How do you cover a greasy helix with a beta sheet? The site on this AMMECR1 domain-containing protein from Pseudomonadota presents a row of mostly nonpolar side chains, which a binder must shield from water without crowding them. All structures and outcomes here are computed, and nothing has been measured.

The target sequence: MWLAMLVMVCFSVLQKKQKRLLSCARASITQGLQGGWQREPPSLDKDEPGASFVTLTLQGRLRGCVGSLEVRQSLIVNVWQNAFNAAFRDSRFPPLDQEELGDVQIAISILTPALLLAADNEQDLLNKIRPGVDGLILEEGIHRATFLPSVWNTLPKSQDFLLHLKRKAGLADDYWSSSLKFTTYQTISFTE

The starting 63-residue minibinder: MTPKELVEKKASKYKGGIDFSFEFEGNPAYALVFPKDKGYYTEYYVFIYYKKEIYSFTFRLDN

The binder's first strand lays Phe20, Phe22 and Phe24 along the target helix from Ala4 to Gln15, and three more strands complete the face. Each variant is compared with the reference, meaning the best design so far.

What is your call on F22L: keep, cut, or indifferent?

Prediction: Cut; modelled binding worsens. In the reference, the binder's Phe22 rests against target Met8 and Phe11. With leucine, the binder cannot be placed reliably, which suggests that the smaller side chain is a poor substitute for the broad ring.

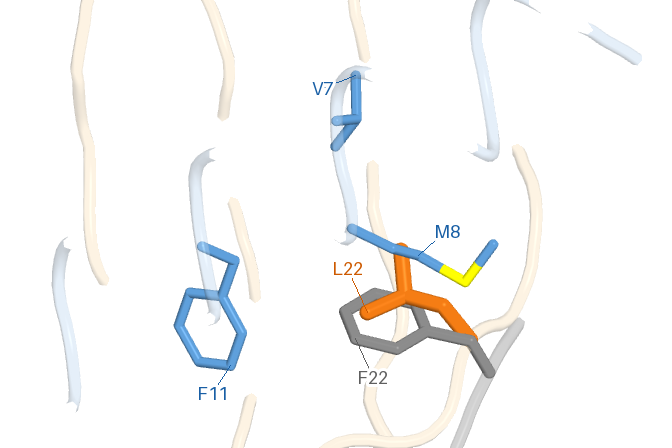
F22L is overlaid on the reference pose near target Val7, Met8 and Phe11, with the old side chain gray, the new one orange and target residues blue. The close-ups each come from a single predicted structure, whose polar contacts are dashed; only those that persist from model to model count as bonds in the text.

Suppose V46P is introduced. What happens to binding?

Prediction: Computed binding stays about level, and the reference stands. Proline in the third strand touches target Val7 just as valine does, although binder Tyr55 loses contact with target Gln15. Proline usually suits strands poorly, but here it may supply enough nonpolar surface to get by.

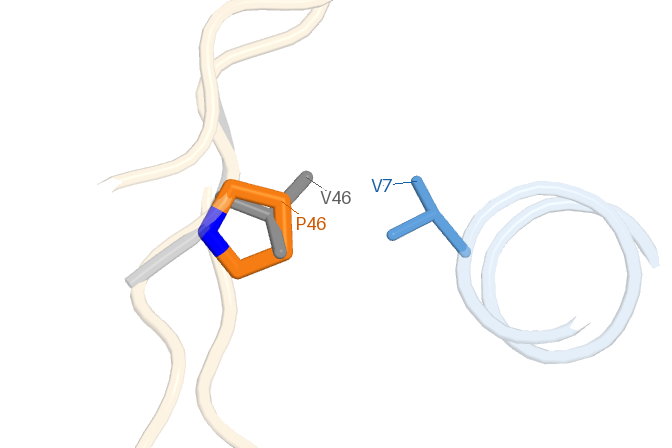
V46P is shown beside target Val7, with the old binder laid onto the new pose.

Is there any binding benefit from F24H/I48V/D62P?

Prediction: Yes, a predicted benefit, and this becomes the reference. The binder's His24 keeps target Phe11 and Ser12 but gives up Gln15, while Val48 still meets Phe11. On the fourth strand, Pro62 lies against target Arg130 and Val133, where aspartate had no steady partner.

The pose also shifts: binder Glu25 forms a salt bridge with target Lys16, and binder Tyr40 and Tyr41 reach target Pro131 and Gly132. The wider footprint may explain the gain, but no single swap can take the credit.

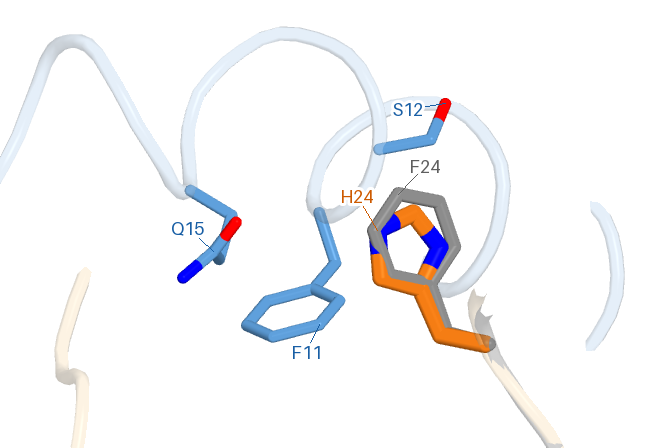
F24H is shown with target Phe11, Ser12 and Gln15, the old binder laid onto the new pose.

Keep, cut, or indifferent: how would you judge F20L/F57S/P62I?

Prediction: Cut; expected binding worsens sharply. In the reference, Phe20 covers target Ala4 and Val7, Phe57 meets Cys10, Phe11, Leu14 and Phe190, and Pro62 touches Arg130 and Val133. The variant has no dependable placement. Trading a well-surrounded ring for a small polar serine is a plausible cause, though the swaps are not separated.

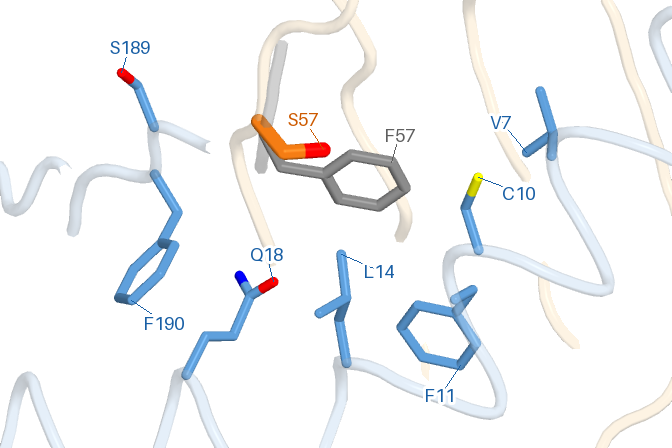
F57S is shown among target Cys10, Phe11, Leu14 and Phe190.

What happens to binding with Y41F/Y50R/F57H?

Prediction: Modelled binding falls steeply, and the swaps are dropped. The binder's Tyr41 touches target Pro131 and Gly132 and hydrogen-bonds to Asn153, Tyr50 covers Phe11 and Gln15, and Phe57 sits between the helix and Phe190. After the swaps, no convincing complex emerges. Added charge and polarity near Phe11 may be responsible, as may the missing hydroxyl at position 41.

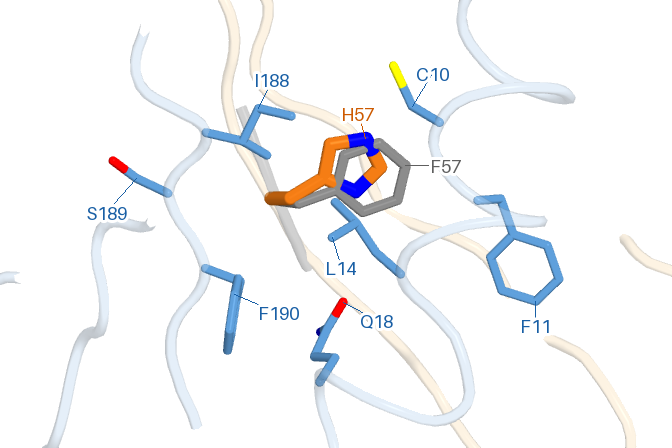
F57H is shown near target Cys10, Phe11, Leu14, Ile188 and Phe190.

Does V48M bring any benefit?

Prediction: None; it is a large predicted liability. The binder's Val48 touches target Phe11 from the third strand, whereas methionine leaves the pose uncertain. Both valine and isoleucine are accommodated here, so the position may need a compact, beta-branched side chain.

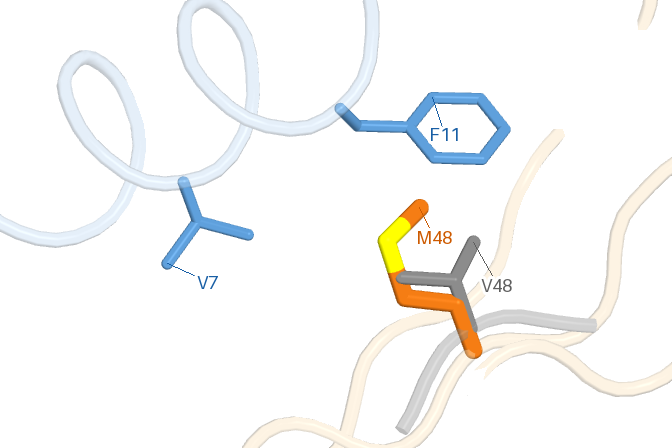
V48M is shown beside target Val7 and Phe11.

Would you keep F59Y, cut it, or be indifferent?

Prediction: Cut; computed binding weakens. The binder's Phe59, on the fourth strand, contacts target Leu6 and Val7. Tyrosine retains only Leu6, although binder Ile18 picks up target Leu3. The added hydroxyl probably fits badly in such oily surroundings.

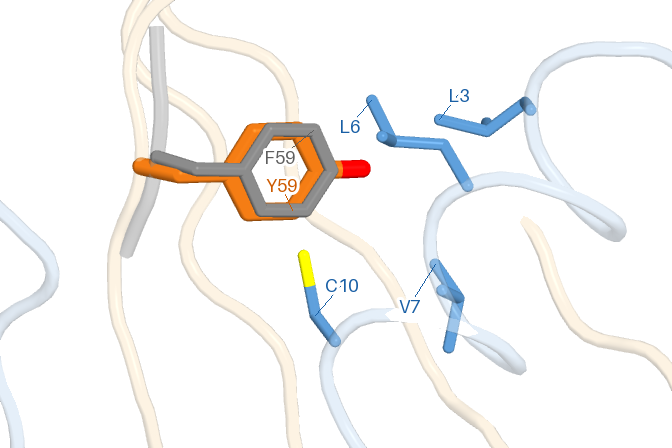
F59Y is shown with target Leu3, Leu6, Val7 and Cys10.

If T58S goes in, how does binding respond?

Prediction: Modelled binding increases, and Ser58 joins the reference. Threonine and serine make the same backbone-to-backbone hydrogen bond with Ser189 on a target strand. The swap removes just a methyl group, and the contacts do not explain the gain.

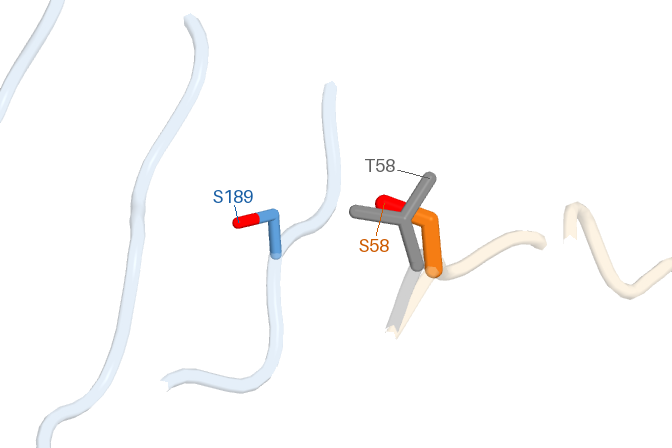
T58S is shown beside target Ser189.

Is anything gained from R60A?

Prediction: No, it is a predicted liability, so arginine stays. From the fourth strand, the binder's Arg60 hydrogen-bonds to the backbone of target Gly132. Alanine only grazes Gly132 and Val133. A new contact between binder Tyr41 and target Pro131 apparently cannot replace that bond.

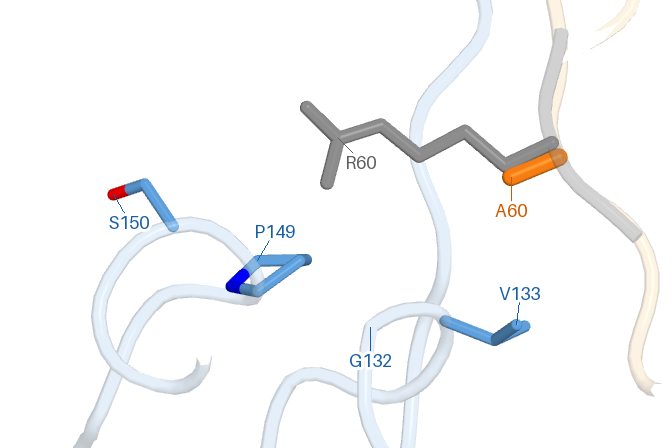
R60A is shown near target Gly132, Val133, Pro149 and Ser150.

What about Y55I: keep, cut, or indifferent?

Prediction: Keep; expected binding improves, giving a new reference. The binder's Tyr55 lies against target Phe11 and Gln15 and hydrogen-bonds to the latter. Isoleucine keeps both packing contacts without the bond. Its branched, strand-friendly shape may matter more here than a hydroxyl.

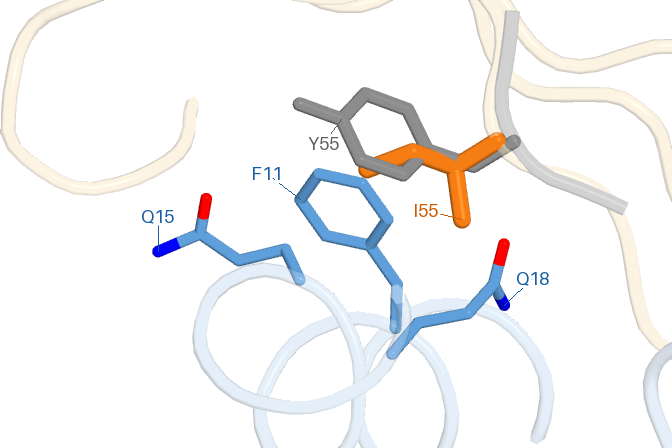
Y55I is shown with target Phe11, Gln15 and Gln18.

Where does binding go when Y41W is introduced?

Prediction: Computed binding drops a long way, and tyrosine stays. The binder's Tyr41 leans on the target loop at Gly132 and Val133, but tryptophan finds no lasting contact. Binder Glu25 also loses its salt bridge to target Lys16, and Phe57 loses target Ile188. The bulkier ring may disturb how the whole sheet sits.

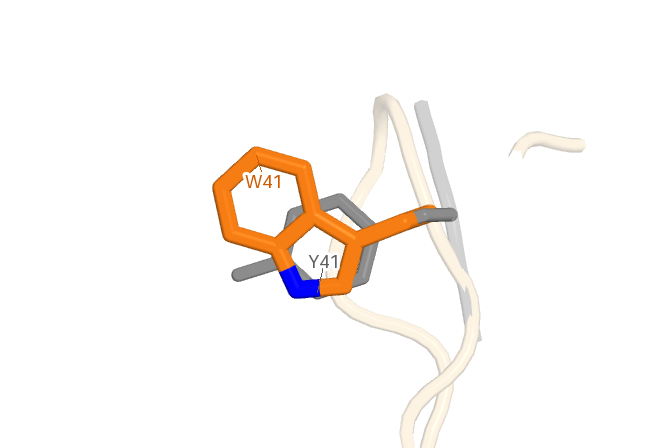
Y41W is shown with the old binder laid onto the new pose and no target residue close enough to draw.

Does binding benefit from F20W/S58H/P62Q?

Prediction: No, the set is a modelled liability and is left behind. Trp20 still covers target Ala4 and Val7, His58 keeps the backbone bond to Ser189 and adds packing there, and Gln62 holds Arg130 but loses Val133. Elsewhere, binder Val33 gains target Val7 and Tyr41 bonds to Asn153, while Phe59 loses Cys10. The lost nonpolar contacts may outweigh the additions, but no one swap can be blamed.

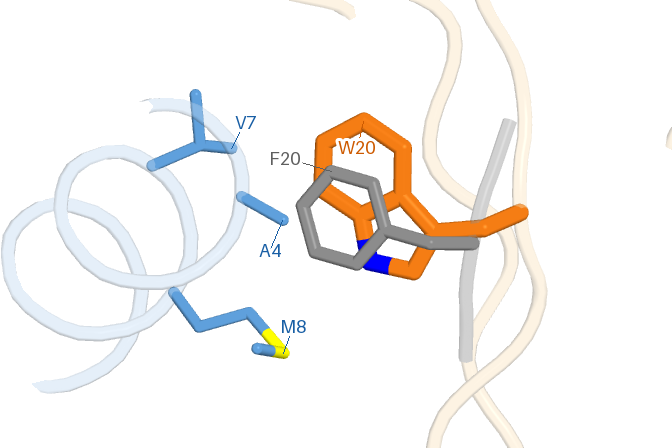
F20W is shown beside target Ala4, Val7 and Met8.

Your call on S56N: keep, cut, or indifferent?

Prediction: Indifferent; predicted binding is essentially flat, and serine remains. Either residue at binder position 56 hydrogen-bonds to target Gln18 through its backbone, which probably explains why the swap matters little.

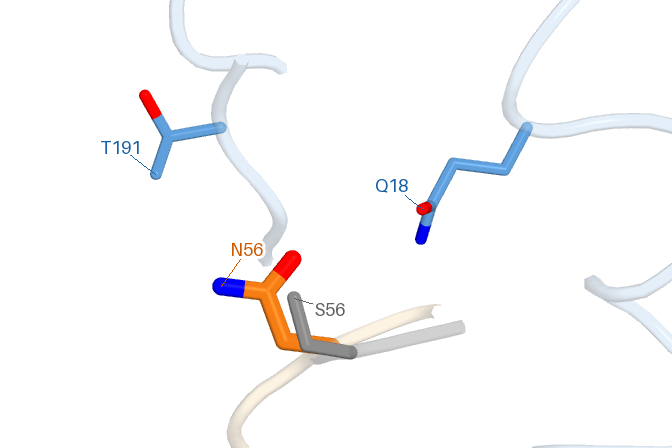
S56N is shown near target Gln18 and Thr191.

What does introducing F57R do to binding?

Prediction: Expected binding decreases greatly, so the reference holds. The binder's Phe57 nestles among target Cys10, Phe11, Leu14 and Ile188, and with arginine no trustworthy pose is found. Burying a charge there is likely costly. A need for nonpolar bulk would also fit the variants carrying serine or histidine here.

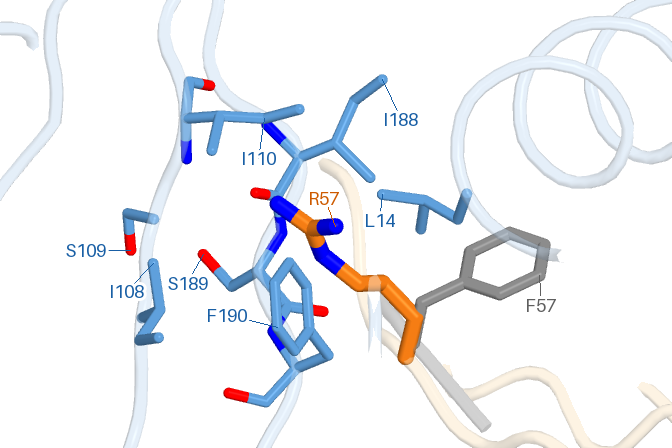
F57R is overlaid on the reference pose near target Leu14, Ile108, Ile110, Ile188 and Phe190.

Any binding benefit from Y50V?

Prediction: None; it is a severe predicted liability. The binder's Tyr50 spans target Phe11 and Gln15 from the third strand, while valine reaches only Phe11. The ring's length and flat face seem to be what this position needs.

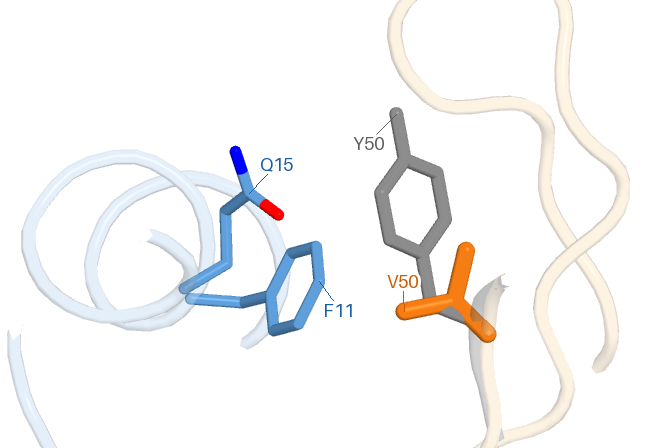
Y50V is shown with target Phe11 and Gln15.

The best design overall carries F24H/I48V/Y55I/T58S/D62P. It ranks far above the start in predicted binding, and its interface is modelled with confidence.

Its sequence: MTPKELVEKKASKYKGGIDFSFEHEGNPAYALVFPKDKGYYTEYYVFVYYKKEIISFSFRLPN

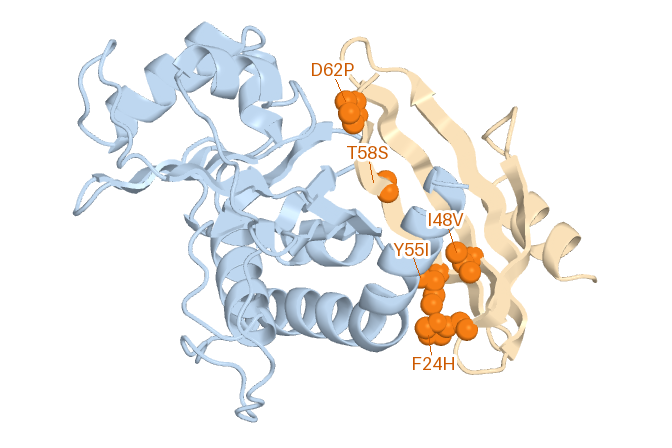
The final complex shows the target in pale blue and the binder in pale orange, with side chains that differ from the start as orange spheres.

The predictions favor a largely nonpolar sheet centered on target Phe11. On the binder, that means phenylalanine at 22, 57 and 59, tyrosine at 50, and compact branched side chains at 48 and 55. Around this core, they favor a small Ser58 pairing its backbone with target Ser189, and Tyr41 and Arg60 holding the loop around target Gly132. Binder His24 and Pro62 are supported only as part of a group, and the salt bridges from Glu25 and Glu53 to target Lys16 and Lys19 are modelled but not probed directly.

They disfavor charge or polarity at binder position 57, a hydroxyl at 59, smaller side chains at 22, 50 or 60, methionine at 48 and tryptophan at 41.